Engineer: The target is the nucleoside diphosphate kinase regulator from an unclassified Brevundimonas: MSPRPKIYIGAADHDRLSRLVGDMPGAGVAGLLQQELDRAVVEPEGRPARGAPLYRWLHYVDGRSETPRRIQIVMPQDADIDAGKVSILSHVGAGLIGLAEGRTIAWTDPSGAERRLTLVRIEEPEDG

The starting binder is a nanobody, numbered sequentially along its chain: EVQLVESGGGLVQAGGSLRLSCVASGITDGLKIVAWYRQPPGNERDWVATIVKSWTYYADSVKGRFTVSRDNAKNTLYLQMNSLEPEDTATYYCWDLKRLIWGQGTLVTVSS

Co-folded model of the target and the binder:
């Protein structure tokens, strides 16, 4: 498997994330997110998500921790770590956005350590 | 050097069952975060199931029919496949997330 798998982002999420990062410098997390948005397969609204969308509960496994985590990826103003709501402008958020179940993304964190995340579940929408 | 070897593949009729094994050699700390993938003929490799500790996760297409399990004493990952369908025809691979290694694959052919 490629270390950079295809990602799938709904059109509405792609639009608002593109606006978010449009004027940001091309380095760090914003740079990572810009790269992911540029290569994403943009999907029409109204279909089941093939990749991790914003504001959906997700389960992922960190290669260094043997316990799955449950989070939502949210816009920065909605971030709340204690509630499991992780900003899109974090390495976890930017790394998981659009990732399909079973796919792995890797990056080097600010401390120089390699991080690997595998998305293992996109929960059903809460209103269904 | 760590190696993963799959076995148990073969030809089976629709509705049948198979159990795949993935044996790891050259490891001292056990299989930790491991998964099954499959590659149908002429297609990309698709995720099937992941096991980490006691947590198991399945692709929607196999949920309820496939069961992933692990025997740490034997360094072996298993995939029990029940109610097989022709769409399950693929080469099945095990994957170790921690070490980023693939097995060689085992072919499963489900005839109608």
């Amino acid at each position: 498997m490629s270390p950079r798998p295809k990602i799938y982002i709904g059109a509405a999420d792609h639009d608002r994330l593109s606006r978010l990062v449009g004027d940001m410098p091309g380095a760090g997390v914003a740079g990572l997110l810009q790269q992911e948005l540029d290569r994403a397969v943009v999907e029409p609204e109204g279909r089941p998500a093939r990749g991790a969308p914003l504001y959906r509960w997700l389960h992922y496994v960190d290669g260094r921790s043997e316990t799955p985590r449950r989070i939502q990826i949210v816009m920065p103003q909605d971030a709340d770590i204690d509630a499991g709501k992780v900003s899109i402008l974090s390495h976890v958020g930017a790394g998981l956005i659009g990732l399909a179940e079973g796919r792995t993304i890797a990056w080097t964190d600010p401390s120089g350590a390699e991080r690997r995340l595998t998305l293992v579940r996109i929960e059903e929408p809460e209103d269904g | 050097e760590v190696q993963l070897v799959e076995s148990g593949g073969g030809l089976v009729q629709a509705g049948g069952s198979l159990r795949l094994s993935c044996v790891a050699s050259g490891i001292t700390d056990g299989l930790k975060i491991v998964a099954w993938y499959r590659q149908p003929p002429g297609n990309e490799r698709d995720w099937v199931a992941t096991i980490v500790k006691s947590w198991t996760y399945y692709a929607d297409s196999v949920k309820g029919r496939f069961t992933v399990s692990r025997d740490n004493a034997k360094n072996t990952l298993y995939l029990q496949m029940n109610s097989l369908e022709p769409e399950d025809t693929a080469t099945y691979y095990c994957w170790d997330l921690k070490r980023l290694i693939w097995g060689q694959g085992t072919l499963v052919t489900v005839s109608s």

Analyst: Every structure and effect on binding here is a computational prediction, not a measurement.

Engineer: The first candidate pairs L97F with K98M in the binder's CDR3. Suppose I say they impair recognition of the target. True?

Analyst: Not true; recognition is predicted to improve. Leu97 only grazes the target's Gly63, Arg116 and Thr118, whereas Phe97 rests against these and Asp62, and its backbone hydrogen-bonds to Arg116. Lys98 has no lasting contact, while Met98 meets the target's Gly63. Fuller packing may explain the gain, though neither mutation can be credited alone. This candidate becomes the parent, the design on which further mutations are made.

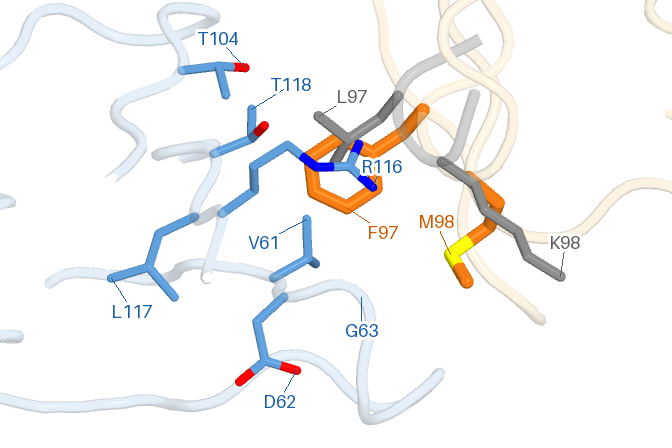
L97F and K98M, with old side chains gray, new ones orange and target residues blue, including Asp62, Gly63, Arg116 and Thr118. Dashes in these pictures mark polar contacts in a single prediction; some don't hold up in repeat predictions, and the text doesn't count them.

Engineer: How would you characterise the impact of F97Y on the bound state?

Analyst: It is strongly destabilised in the prediction, so Phe97 stays. Tyrosine adds only a hydroxyl to the ring lying against the target's Asp62, Gly63, Arg116 and Thr118, yet the binder can no longer be placed reliably. Perhaps that hydroxyl lacks room or a hydrogen-bonding partner.

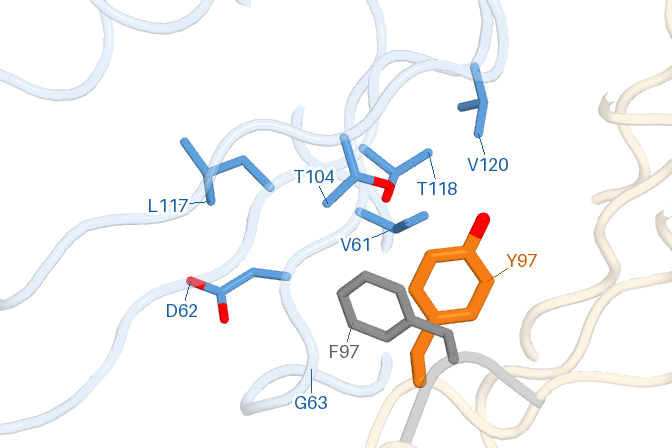
F97Y beside the target's Asp62, Gly63 and Thr118.

Engineer: Would L100Q, also in CDR3, likely compromise the binder's hold on the target?

Analyst: Unlikely; the predicted hold tightens, and Gln100 joins the parent. Both side chains lean on the target's Arg116, and elsewhere the binder's Trp47 picks up contact with the target's Val120. A polar amide may be a better neighbour than leucine for a charged arginine, although no new hydrogen bond appears.

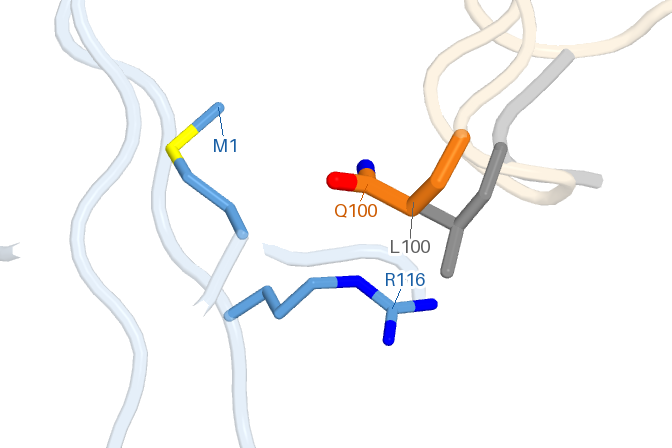
L100Q with the target's Met1 and Arg116.

Engineer: Y57W, in CDR2, would impair recognition. True?

Analyst: True, recognition is expected to suffer badly, and the parent keeps Tyr57. That tyrosine hydrogen-bonds to the target's His59 and nestles among His59, Pro68, Val120 and Arg121. With tryptophan, no dependable binding arrangement emerges. I infer that this site is particular about shape and polarity, both of which the larger ring changes.

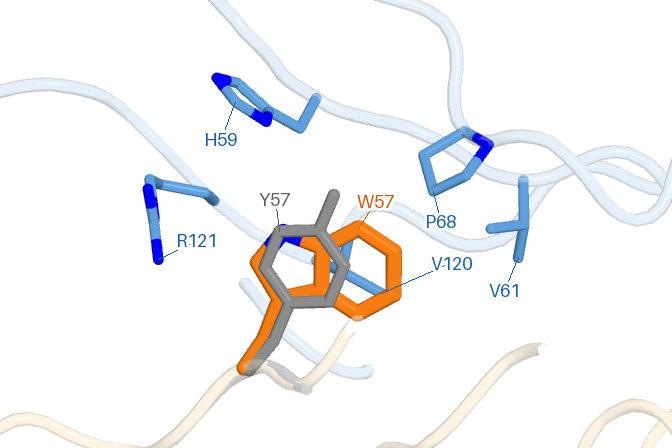
Y57W overlaid on the parent's pose, with the target's His59, Pro68, Val120 and Arg121.

Engineer: What does T50S, in the same loop, do to the bound state?

Analyst: The modelled bound state is greatly destabilised, so Thr50 remains. Threonine touches Val120 on a target strand, while the serine candidate has no well-defined position on the target. Serine keeps the hydroxyl but lacks the methyl group, which may matter for that nonpolar contact or for the binder's local shape.

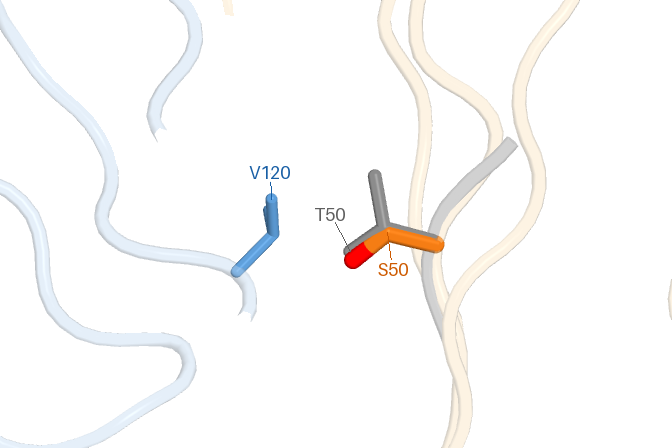
T50S superimposed on the parent's pose, next to the target's Val120.

Engineer: Is F97N likely to compromise the hold?

Analyst: Yes, the computed hold is far weaker, and the mutation is dropped. In the current parent, Phe97 lies against the target's Asp62, Gly63 and Arg116. Asparagine leaves the docking uncertain, plausibly because a small amide cannot supply the broad face of an aromatic ring.

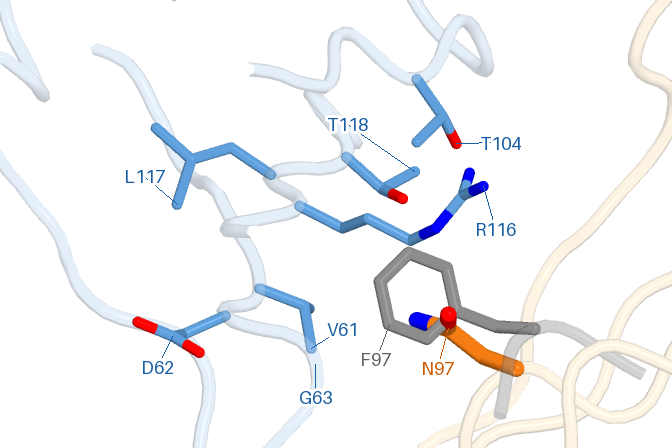
F97N among the target's Asp62, Gly63, Arg116 and Thr118.

Engineer: I33S, in CDR1, would impair recognition. Is that so?

Analyst: It is; predicted recognition falls sharply, and the parent is unchanged. Ile33 makes a hydrophobic contact with Val61 on a target strand. Serine is short and polar, probably unable to cover that valine, and the candidate yields no trustworthy complex.

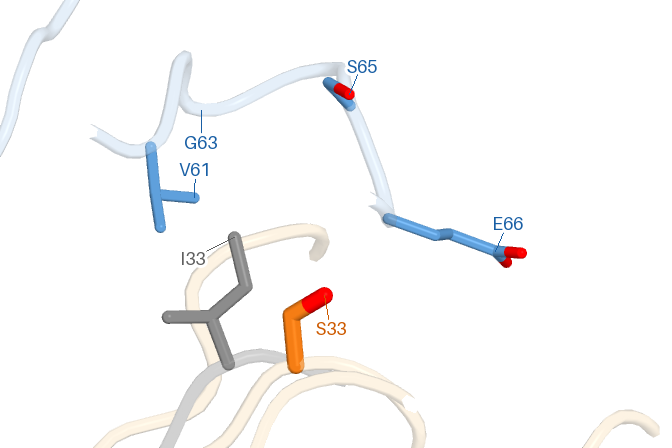
I33S near the target's Val61, Gly63 and Glu66.

Engineer: How does the bound state respond to V52N in CDR2?

Analyst: It is predicted to be much less stable, so Val52 is retained. Valine sits against Glu66 and Pro68 in a target loop, whereas the asparagine candidate has no clear placement. The proline ring and the carbon stem of the glutamate probably suit a compact nonpolar neighbour better than an amide that must give up water.

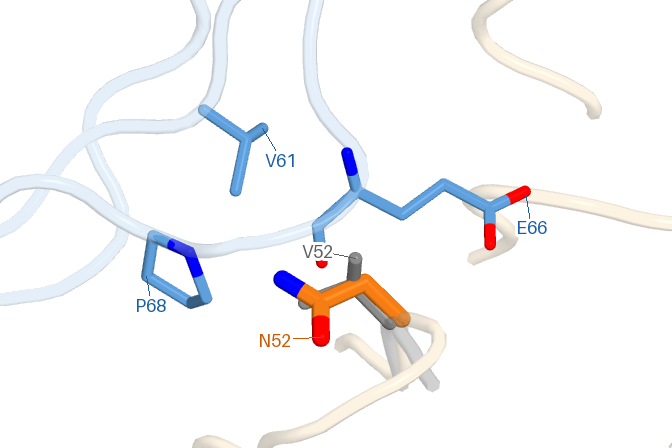
V52N laid onto the parent's pose, with the target's Val61, Glu66 and Pro68.

Engineer: Would I33F likely loosen the binder's hold?

Analyst: Unlikely; the hold is expected to tighten, and Phe33 is carried forward. It keeps isoleucine's contact with the target's Val61 and also reaches Thr118, so the ring may help by spanning more of the strand surface.

Other contacts shift too. The binder's Tyr37 meets the target's Met1, its Arg45 backbone hydrogen-bonds to the target's Arg103, and its Lys53 hydrogen-bonds to the target's Thr67. Meanwhile, the binder's Trp47 and Thr50 ease away from the target's Val120, and Tyr57 loses its hydrogen bond to the target's His59. The gain may reflect this whole adjustment.

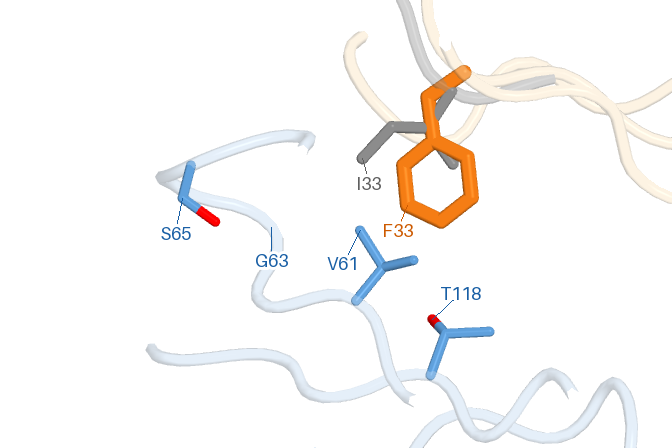
I33F with the target's Val61, Gly63 and Thr118.

Engineer: True or false: Y57F would impair recognition.

Analyst: True, and severely, according to the prediction. Tyr57 stays. It still contacts the target's His59, Pro68, Val120 and Arg121, which phenylalanine could in principle do, yet the candidate finds no convincing fit. The hydroxyl seems to matter, but this parent shows no hydrogen bond from it to the target, so the contacts do not explain why.

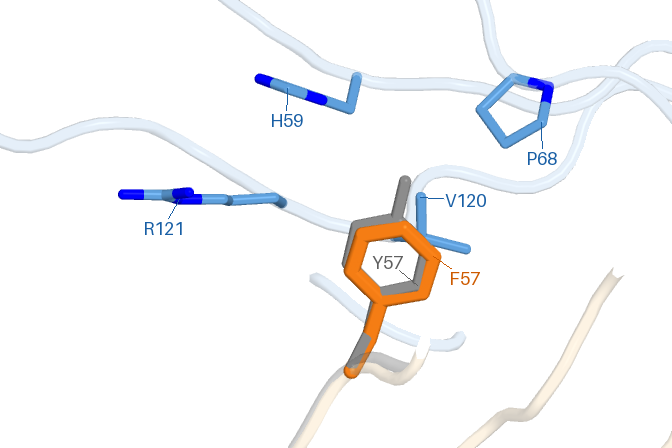
Y57F overlaid on the parent's pose, among the target's His59, Pro68, Val120 and Arg121.

Engineer: How would you describe the effect of T50G on the bound state?

Analyst: A large destabilisation is computed, and glycine is not adopted. Thr50 now only brushes the target's Val120, so lost contact hardly accounts for the unresolved docking with glycine. Threonine's branched side chain may instead support the shape of CDR2, which glycine would make more flexible.

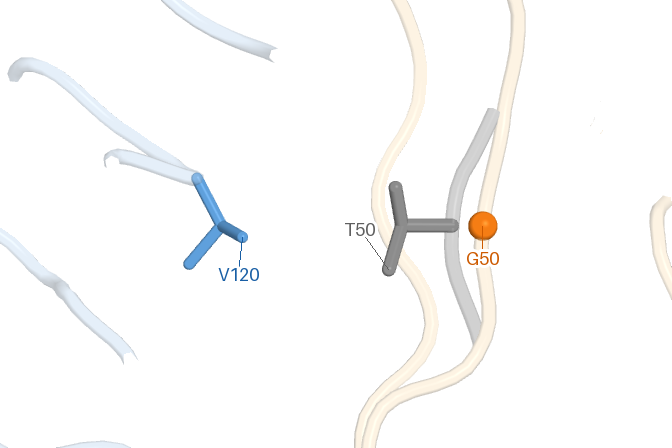
T50G placed on the parent's pose, beside the target's Val120.

Engineer: Would F97L, restoring the starting residue, compromise the hold?

Analyst: Yes, the predicted hold weakens greatly, so Phe97 is kept. Its ring now rests on the target's Thr118, and with leucine the binder's position becomes doubtful. Hydrophobicity alone is apparently not enough here. This also shows that Phe97 matters to the prediction even with Met98 present.

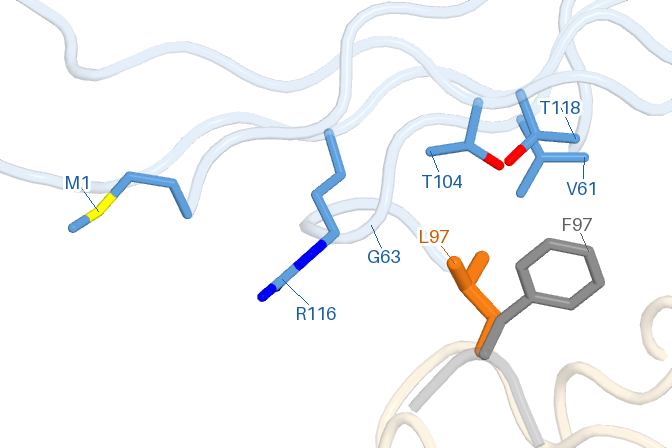
F97L with the target's Thr104, Arg116 and Thr118.

Engineer: Y57K would impair recognition of the target. True?

Analyst: True; modelled recognition is far poorer, and the parent stands. The ring that contacts the target's His59, Pro68, Val120 and Arg121 gives way to a flexible, positively charged chain, and no reliable complex results. Losing tyrosine's fit may be enough, and repulsion from the target's Arg121 could add to the cost.

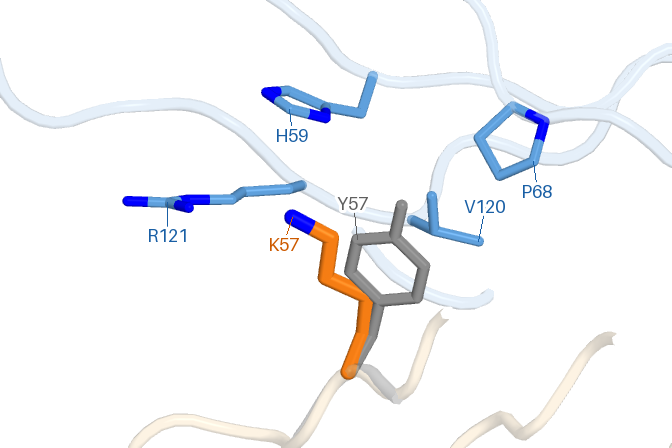
Y57K superimposed on the parent's pose, with the target's His59, Pro68, Val120 and Arg121.

Engineer: What is the impact of F97P on the bound state?

Analyst: It is heavily destabilised in the prediction, and proline is set aside. Where Phe97 presses on the target's Thr118, Pro97 merely skims Thr104, Arg116 and Thr118. The binder's Val52 gains contact with the target's Val61, but its Tyr37 and Trp95 both lose the target's Met1. Proline's small, puckered ring probably reaches too little surface and may also distort CDR3.

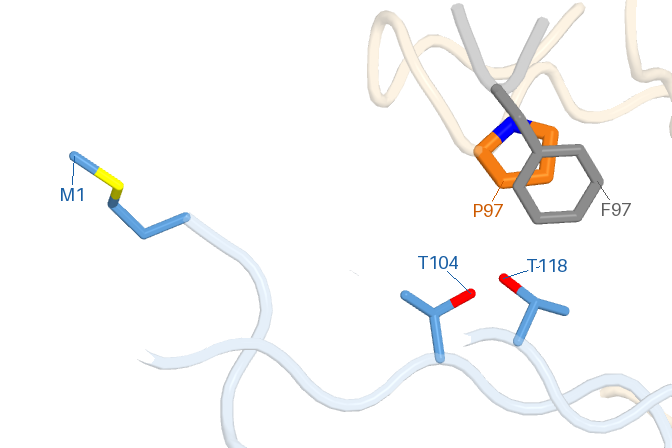
F97P near the target's Met1, Thr104 and Thr118.

Engineer: Would F97H likely compromise the hold?

Analyst: Unlikely; the expected hold stays about the same. His97 lies against the target's Thr118 just as Phe97 does. Given the other substitutions here, that suggests a need for a flat aromatic ring of modest size, with some polarity tolerated. Without a clear gain, the parent keeps Phe97.

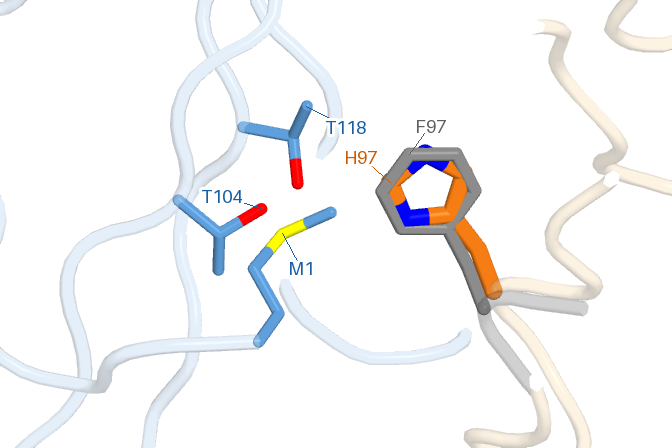
F97H beside the target's Met1, Thr104 and Thr118.

Engineer: Suppose I claim that F33W impairs recognition. Is that true?

Analyst: It is, with a large predicted loss, so Phe33 remains. Phenylalanine spans the target's Val61 and Thr118, but the tryptophan candidate cannot be positioned with any certainty. There seems to be a size window: serine offers too little, isoleucine serves, phenylalanine fits better, and tryptophan is probably too bulky.

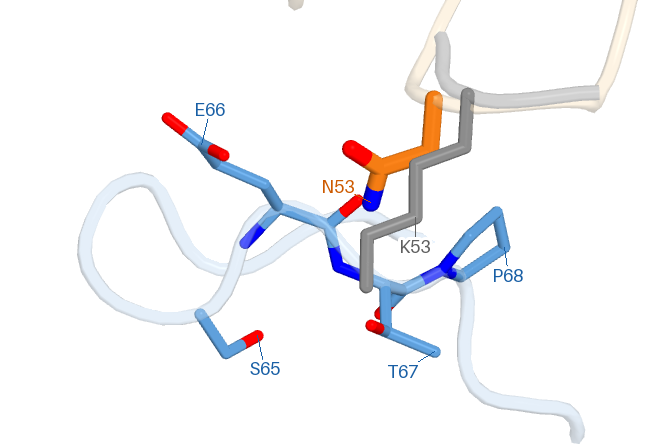
F33W with the target's Val61, Gly63, Ser65 and Glu66.

Engineer: How would you characterise T50Y together with K53N, both in CDR2?

Analyst: The computed bound state is far less stable, and neither mutation is kept. In the parent, Thr50 scarcely reaches the target's Val120, while Lys53 lies along the target's Glu66 and hydrogen-bonds to Thr67. The candidate has no settled binding geometry. Tyrosine may crowd its surroundings, and asparagine gives up reach and positive charge beside a glutamate, but their effects cannot be separated.

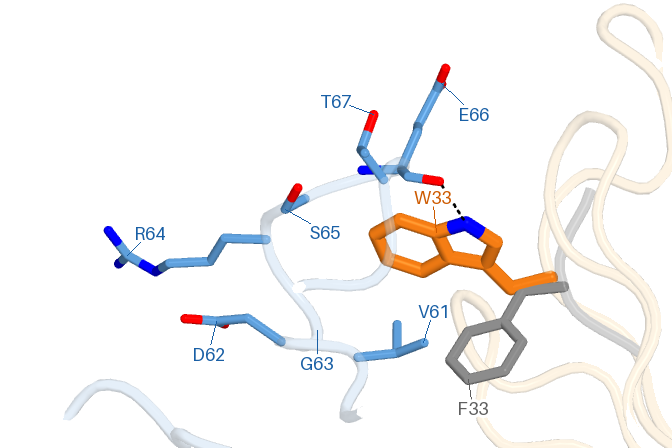
K53N laid onto the parent's pose, with the target's Glu66, Thr67 and Pro68.

Engineer: Would T50N combined with Y57R likely compromise the hold?

Analyst: Yes, a much weaker hold is predicted, and the parent is unchanged. Thr50's faint touch on the target's Val120 and Tyr57's fit against the target's His59, Pro68, Val120 and Arg121 give way to an uncertain complex. Arginine brings like charge toward Arg121, and asparagine lacks threonine's branching near the backbone. Both positions are sensitive to single mutations, so either change could be responsible.

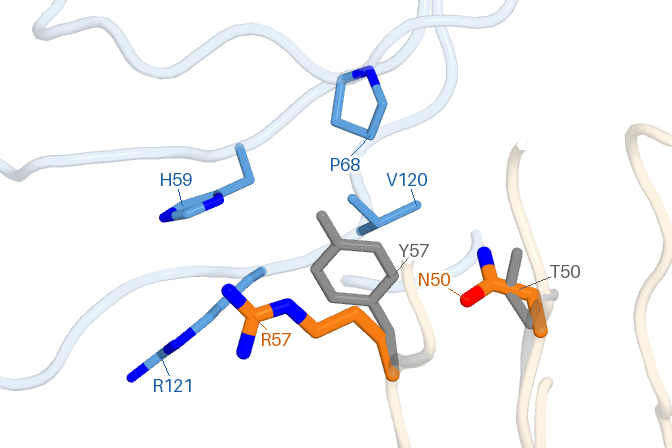
T50N and Y57R overlaid on the parent's pose, with the target's His59, Pro68, Val120 and Arg121.

Engineer: Which design comes out best overall?

Analyst: The one carrying I33F, L97F, K98M and L100Q. Its predicted binding is far better than the starting design's, and its interface is modelled with confidence: EVQLVESGGGLVQAGGSLRLSCVASGITDGLKFVAWYRQPPGNERDWVATIVKSWTYYADSVKGRFTVSRDNAKNTLYLQMNSLEPEDTATYYCWDFMRQIWGQGTLVTVSS

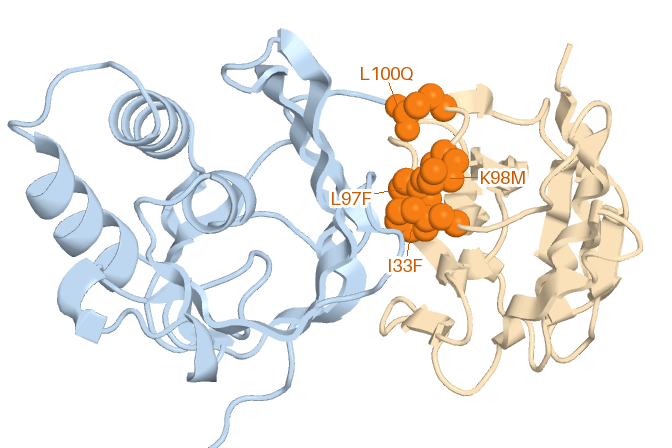
The whole final complex, with the target pale blue, the binder pale orange and side chains that differ from the start as orange spheres.

Engineer: What does this target want from a binder?

Analyst: The predictions favor aromatic rings of particular sizes against the target's strands. That means phenylalanine at binder position 33 over the target's Val61 and Thr118, phenylalanine or histidine at 97 on Thr118, and tyrosine at 57 among the target's His59, Pro68, Val120 and Arg121. They also favor glutamine over leucine at 100 beside the target's Arg116, compact nonpolar valine at 52, and threonine at 50 despite its slight contact.

Around these, the binder's Lys32, Lys53 and Trp55 line the target loop from Glu66 to Pro68. Its Tyr37, Arg45 and Trp47 meet the target's Glu101 to Arg103, and its Tyr37, Trp95 and Trp102 gather around the target's Met1. None of those is mutated alone, so their preferences remain open.

The predictions argue against small polar residues at binder positions 33, 52 and 97, leucine or proline at 97, and shrinking Thr50 or replacing Tyr57. Even swaps between aromatics deserve caution, since Trp33, Tyr97, Phe57 and Trp57 each carry a large predicted cost.